Mutating a minibinder against a phage protein

The target is a phage protein with this sequence: MINMHVDLNIVDGDFVFNSSLSAGKLSAAKVIGQDVKHRIIESGLLVKLVKQRNVNGIAPVLTDLELEVEQDDRLKPGTILITYNSDKTLSIEAETKQYGIMKWAGA

The starting binder has this sequence: MKKKIDKKKLKKLYYEIKILLKEIKNNPKSKNIDKKKQEYKKLLREFNKELGKEIEKEFKTKSLKDPLKIWKEFRKEFKKDQRKELQ

Computed backbone of the complex, before any changes:
């Protein structure tokens, strides 16, 4: 209903991992991706982000999103990169401690 | 050509962030770790805010079209460098 009009398309996307992971490791890695996705959605920061008009307004919100994601101790600190594209989508990348890099892939 | 971080304040903040992040990674159980984590967060927020301001100011004066794309490029390079430091 209300949560489905976030133009960033986060609800429908997922994190993807390196295809060389074994099935068991891939399943465990996807839990991290789902937890991070839910944290981003539940933070309320996506609503704040879509209200911004320029880089100096966008940058603090993306920083807060980055720090929100860094709370997950299964991720390597300093490796979270969240950027906002002109088409109102997010590019999200983070390095896990055990399973390599996860990257956002939208619907 | 990509713009490098060349302002004294941005370079100082960048250097301090790298040191703190390395200390946090290398000494996660130190007695002052929570204080270091809070300082890292504060410096990261300040660095990104100042970077955004400099990009907006520079592109307004030079009539460049897409400051968000340039911010994205600087952020990618910054994170690549941080990732190498944390190895």

All structures and binding outcomes here are computer predictions, not measurements.

Problem 1. How does the starting binder respond to L44Q + K79E, in its second and third helices?

Solution. The pair is predicted to weaken binding greatly, and no reliable complex emerges. Binder L44 rests on target T63, while binder K79 forms a salt bridge with target E66 and hydrogen-bonds to the target backbone at G78 and I80. Glutamate could repel E66 and cannot donate those bonds, though the polar glutamine may also contribute. The starting binder remains the working design.

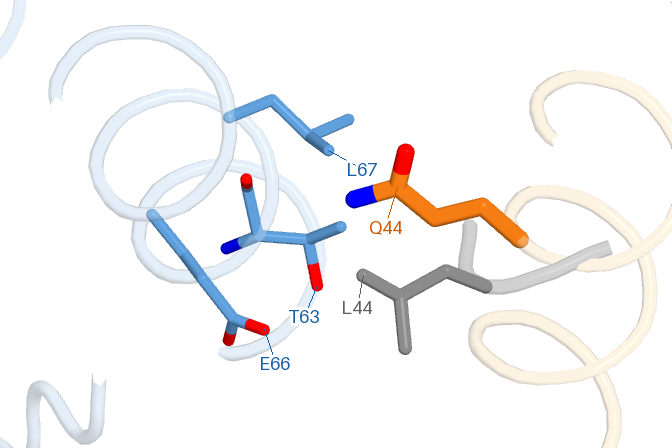
L44Q overlaid on the earlier pose, with the old side chain gray, the new one orange, and target T63, E66 and L67 blue. Each close-up shows one of several predicted models, with close polar atoms joined by dashes; only those that persist from model to model count as bonds in the text.

Problem 2. What follows from E56K + R75Q, in helices 2 and 3?

Solution. This step is predicted to impair binding severely, leaving the binder's placement uncertain. Binder E56 lies against target N54, V55 and N56, hydrogen-bonding to the V55 backbone, and binder R75 pairs with target E66. Lysine cannot accept a hydrogen bond and glutamine lacks arginine's charge, so either could be responsible. Both are discarded.

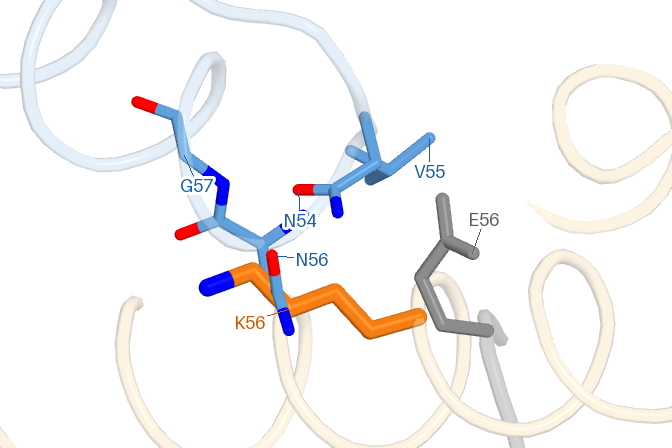
E56K overlaid on the earlier pose, near target N54, V55 and N56.

Problem 3. What does K41H + R45L do in helix 2?

Solution. It is predicted to diminish binding sharply and is dropped. Both original side chains touch target L67, and binder R45 also meets target T63 and forms a salt bridge with D64. The variant has no dependable pose, but leucine's inability to pair with that aspartate is a plausible cost.

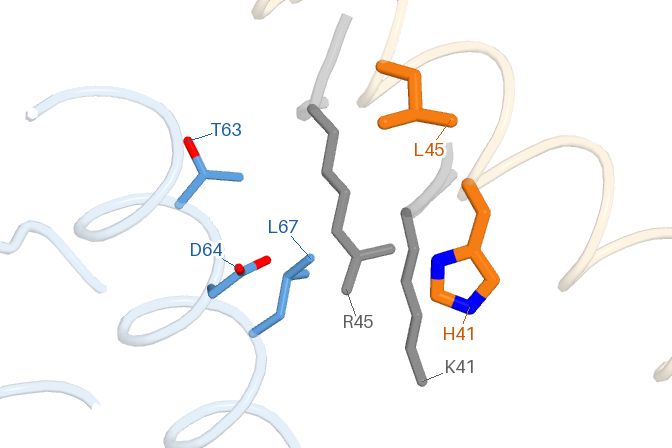
K41H + R45L overlaid on the earlier pose, beside target T63, D64 and L67.

Problem 4. How does R75S + K79S, in helix 3, fare?

Solution. The serines are predicted to weaken binding greatly, with no convincing docking. They remove both positive side chains that pair with target E66, which may leave that acid without a partner. The step cannot say which loss matters more, and the working design stays.

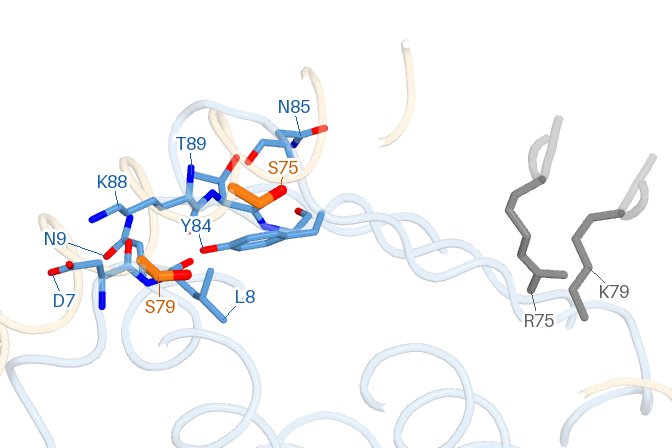
R75S + K79S overlaid on the earlier pose, with target residues including D7, Y84 and N85.

Problem 5. What is the effect of Y40R in helix 2 together with K60S in a loop?

Solution. Y40R + K60S is predicted to boost binding greatly and becomes the working design. Binder Y40 leans on target E70 and hydrogen-bonds to it, whereas R40 forms a salt bridge. Position 60 has no lasting contact before or after, so the charge pair is the likelier cause, though it is not isolated. Elsewhere, binder L64 gains target N54 and I58, and binder K72 bonds to target S91. Binder E56 and W71 stop packing against target V55, and binder K79 loses its bridge to target E66.

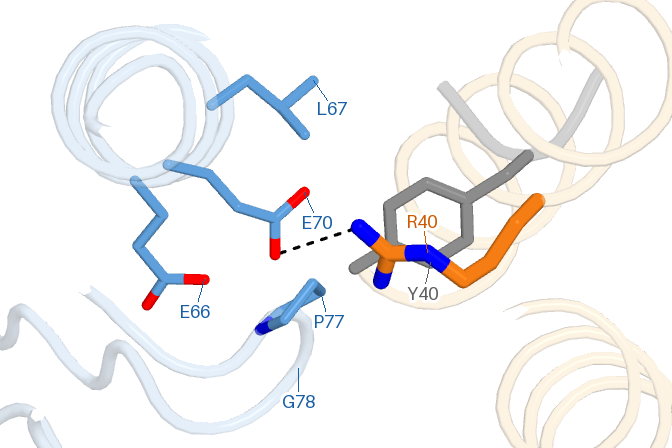
Y40R with target E66, L67 and E70.

Problem 6. What happens with E56D + K72P, in helices 2 and 3?

Solution. The pair is predicted to impair binding badly and is set aside, its pose unresolved. Binder K72 touches target T83 and hydrogen-bonds to N85 and S91. Proline cannot make those bonds and may distort the helix, while the shorter aspartate may fit differently around target V55.

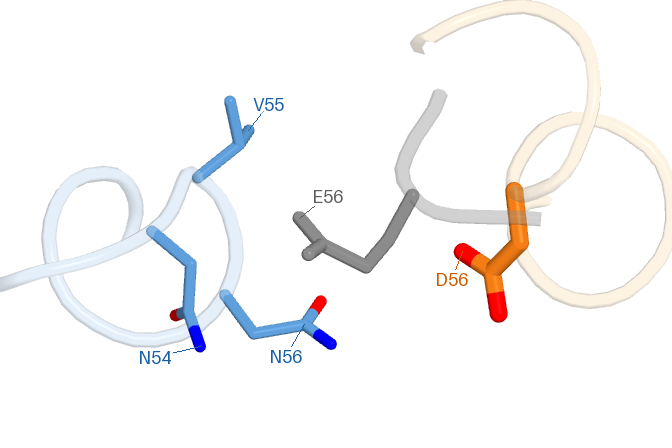
E56D overlaid on the earlier pose, at target N54, V55 and N56.

Problem 7. Where does L44N + Q82L, in the same two helices, lead?

Solution. It is predicted to diminish binding greatly, and neither mutation is kept. Binder L44 now lies against target L67, while binder Q82 only grazes target G78. No trustworthy complex shows the new contacts, but a small, polar asparagine seems a poor neighbor for the target's leucine.

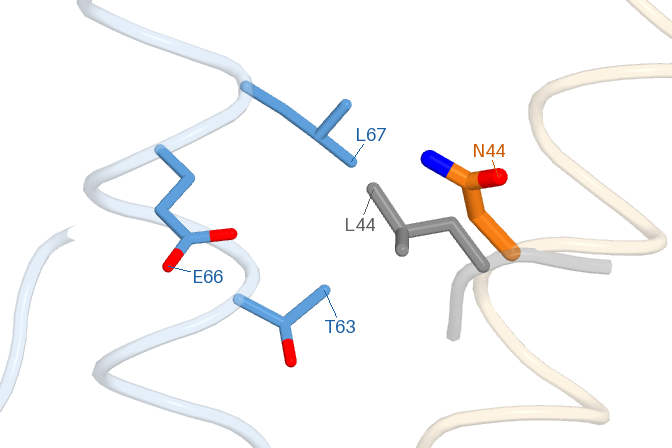
L44N overlaid on the earlier pose, near target T63, E66 and L67.

Problem 8. How does E56D + L64V, in helix 2 and the following loop, compare?

Solution. This step is predicted to weaken binding substantially and is rejected. Binder D56 keeps the backbone bond to target V55 and adds one to N56, while V64 loses leucine's contacts with target R53, N54 and I58. Other contacts shift both ways: binder K79 regains target E66, for example, but binder K72 loses target S91. These exchanges do not clearly explain so large a drop.

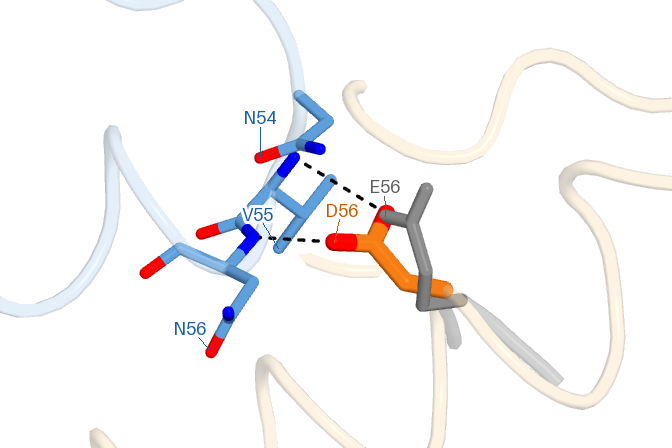
E56D beside target N54, V55 and N56.

Problem 9. What comes of R40H + K79R, in helices 2 and 3?

Solution. These mutations are predicted to impair binding severely, with no settled pose. Histidine is short and mostly neutral, so it probably cannot replace arginine's bridge to target E70. Binder R79 keeps its charge, but its broader tip may fit the target backbone at G78 and I80 less well. The working design is unchanged.

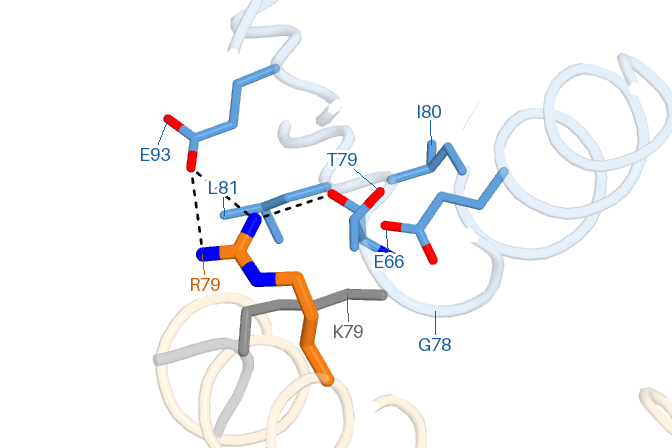
K79R with target E66, G78, I80 and L81.

Problem 10. What should we expect from E56L + L68F, in helices 2 and 3?

Solution. The combination is predicted to diminish binding steeply and is not retained. Leucine lacks the hydrogen-bonding group that binder E56 offers near target V55. Binder L68 nestles against target I58 and Y84, where a rigid ring might crowd. Without a reliable structure, both explanations are tentative.

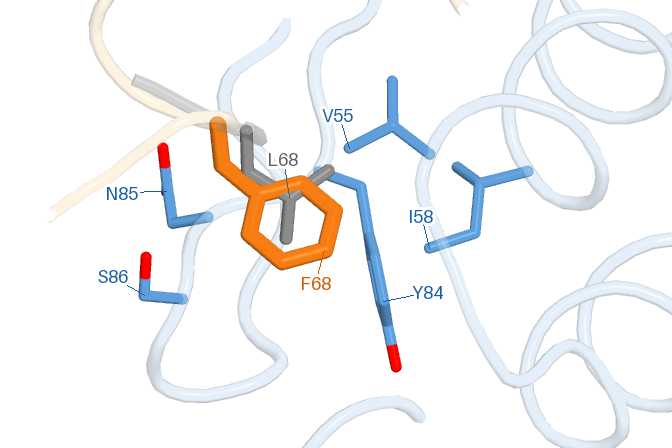
L68F near target V55, I58 and Y84.

Problem 11. How does R40H + E56S, within helix 2, turn out?

Solution. It is predicted to weaken binding greatly, and the binder cannot be placed with confidence. The mutations put separate polar anchors at risk, the salt bridge to target E70 and the backbone bond to target V55. Serine may be too short to substitute for glutamate. Neither carries forward.

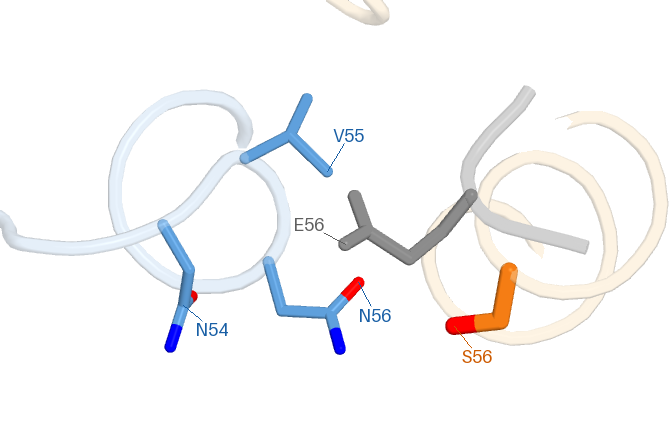
E56S with target N54, V55 and N56.

Problem 12. What does R45K + G52R change in helix 2?

Solution. The step is predicted to impair binding heavily and is discarded, with no clear docking. Lysine keeps the charge of binder R45 but may not reproduce its fit to target T63, D64 and L67. Binder G52 skims target V55 and N56, where there may be little room for arginine.

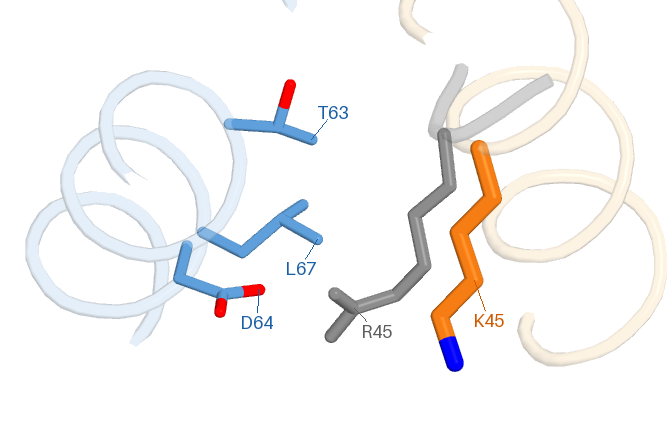
R45K overlaid on the earlier pose, beside target T63, D64 and L67.

Problem 13. How about G52D + P67K, in helices 2 and 3?

Solution. This pair is predicted to diminish binding greatly, giving no credible pose. Both original residues only brush target V55, so lost contacts explain little. Placing larger, charged groups beside that nonpolar valine may be the trouble. The working design stands.

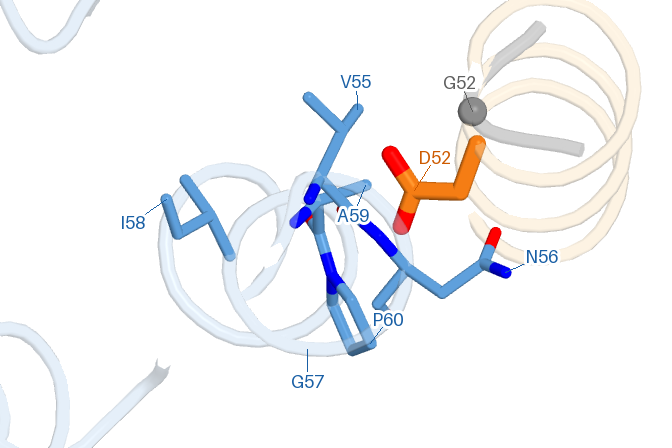
G52D overlaid on the earlier pose, near target V55, N56 and A59.

Problem 14. What results from L44Y + L64M, in helix 2 and the loop?

Solution. The step is predicted to leave binding about the same and is not adopted. Binder Y44 keeps target L67, adds T63 and E66, and hydrogen-bonds to E66. Binder M64 loses target R53, N54 and I58, while binder W71 regains target V55. Gains and losses may cancel, or both mutations may simply be tolerated.

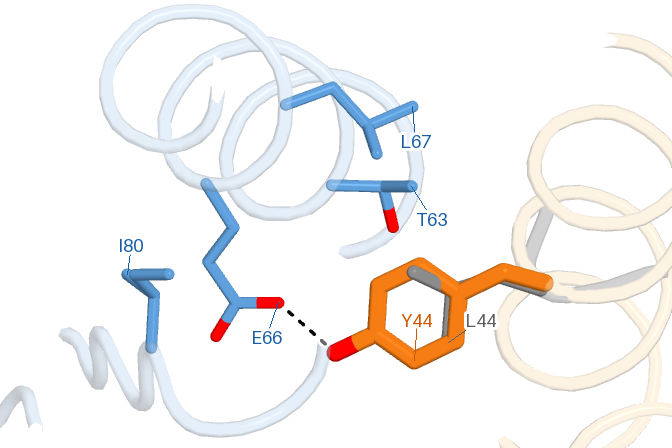
L44Y among target T63, E66, L67 and I80.

Problem 15. How does the binder respond to R40H + Q82H, in helices 2 and 3?

Solution. The histidines are predicted to weaken binding sharply and are dropped, with the complex left uncertain. Binder Q82 hardly reaches target G78, which points suspicion at the bridge from binder R40 to target E70. R40H has now fared poorly with three different partners, suggesting it is costly, though it has not been tested alone.

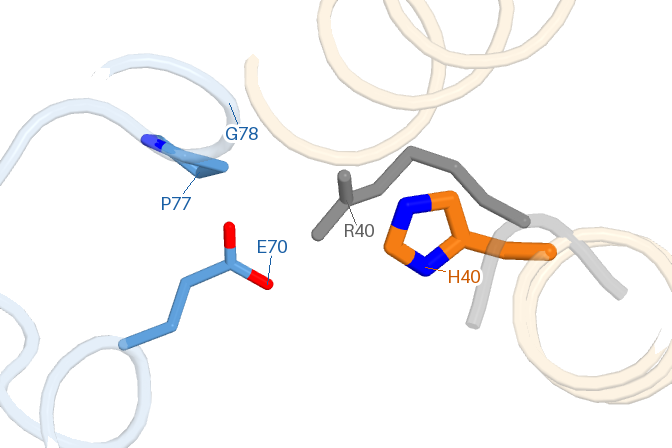
R40H overlaid on the earlier pose, with target E70, P77 and G78.

Problem 16. What follows from K25Y + K79S, in helices 1 and 3?

Solution. The pair is predicted to improve binding and joins the working design. Binder K25 has no stable contact, whereas Y25 lightly touches target K76 and P77. Binder S79 gives up lysine's backbone bonds to target G78 and I80, merely grazing G78, T79 and L81. Such faint contacts explain little, although removing a positive charge near target K76 may help. Unlike in step 4, binder R75 remains paired with target E66, which may make K79S affordable.

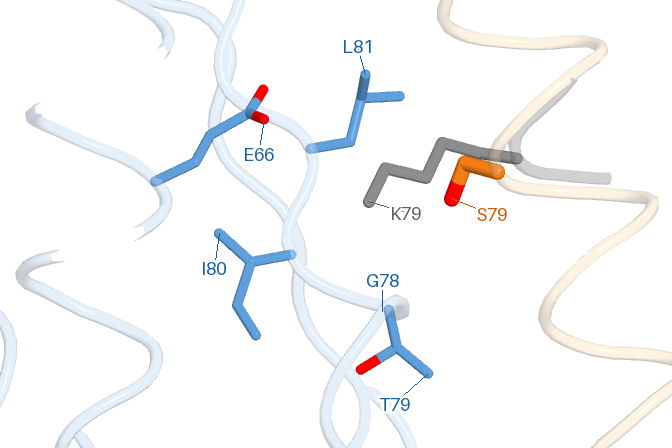
K79S beside target G78, T79, I80 and L81.

Problem 17. What does L68I + R75V do in helix 3?

Solution. It is predicted to impair binding greatly and is rejected. Binder I68 keeps target I58 but loses Y84, and binder V75 keeps target L81 but loses the E66 salt bridge. Binder L64 also parts from target N54 and I58. New packing elsewhere, against target T63 and V55, apparently cannot compensate.

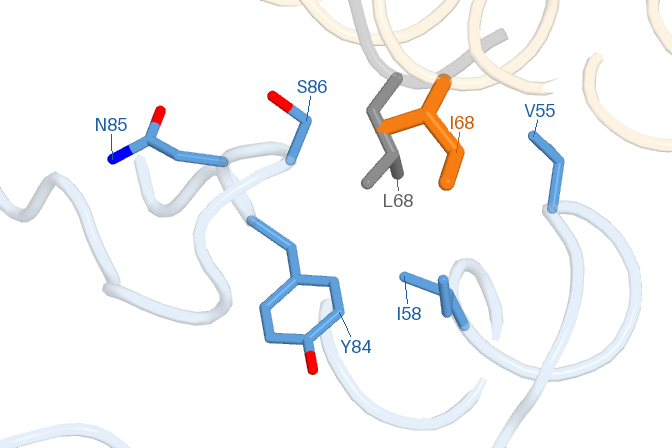
L68I with target V55, I58 and Y84.

Problem 18. How does G52S + L64G, in helix 2 and the loop, fare?

Solution. This step is predicted to strengthen binding and is kept. Binder S52 settles against target V55, which glycine only skimmed. Binder E56 and W71 also regain packing there, though W71 leaves target L62. Binder G64 loses target R53, N54 and I58, as valine and methionine did with different outcomes, so that loss alone cannot decide the result. A snugger fit around V55, perhaps eased by a more flexible loop, is a reasonable inference.

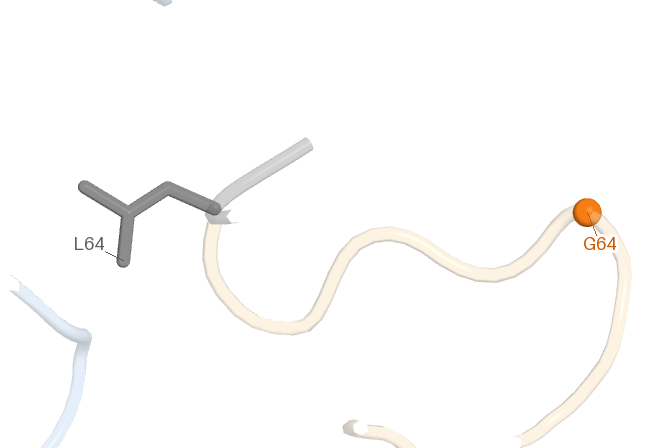
L64G, with the old binder overlaid on the new pose.

The best design overall carries K25Y + Y40R + G52S + K60S + L64G + K79S and is predicted to bind far better than the start. Its sequence is: MKKKIDKKKLKKLYYEIKILLKEIYNNPKSKNIDKKKQERKKLLREFNKELSKEIEKEFSTKSGKDPLKIWKEFRKEFSKDQRKELQ

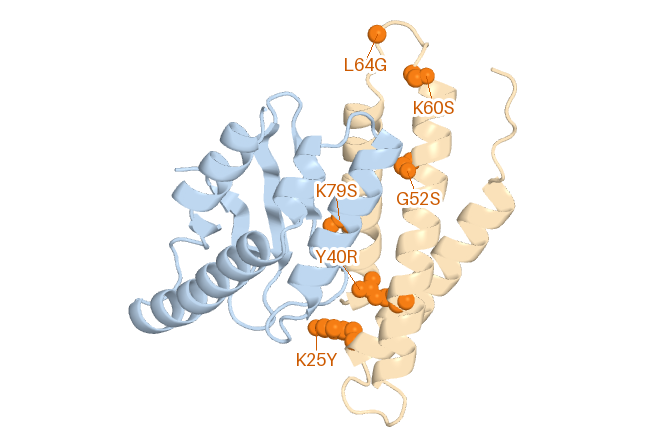
The final complex, with the target pale blue, the binder pale orange and the mutated side chains as orange spheres.

The predictions favor a binder that meets this target's acids with arginines: binder R40, R45, R75 and R83 pair with target E70, D64, E66 and E93, respectively. They also favor a close fit around target V55, supplied by the binder's small S52, long acidic E56, P67 and aromatic W71, with binder L68 reaching target I58 and Y84. Binder L21 and Y25 cover the target loop around P77, and binder N48 and K72 hydrogen-bond to target T63 and N85. Of these binder residues, L21, N48, W71 and R83 are supported only by modelled contacts.

Since every step pairs two mutations, the cautions are provisional. In the binder, the predictions argue against replacing the arginines at 40, 45 and 75, altering E56 or L68, or introducing a polar amide at 44, a charge at 52 or 67, or proline at 72. Positions 64 and 79 can be small when the surrounding anchors remain.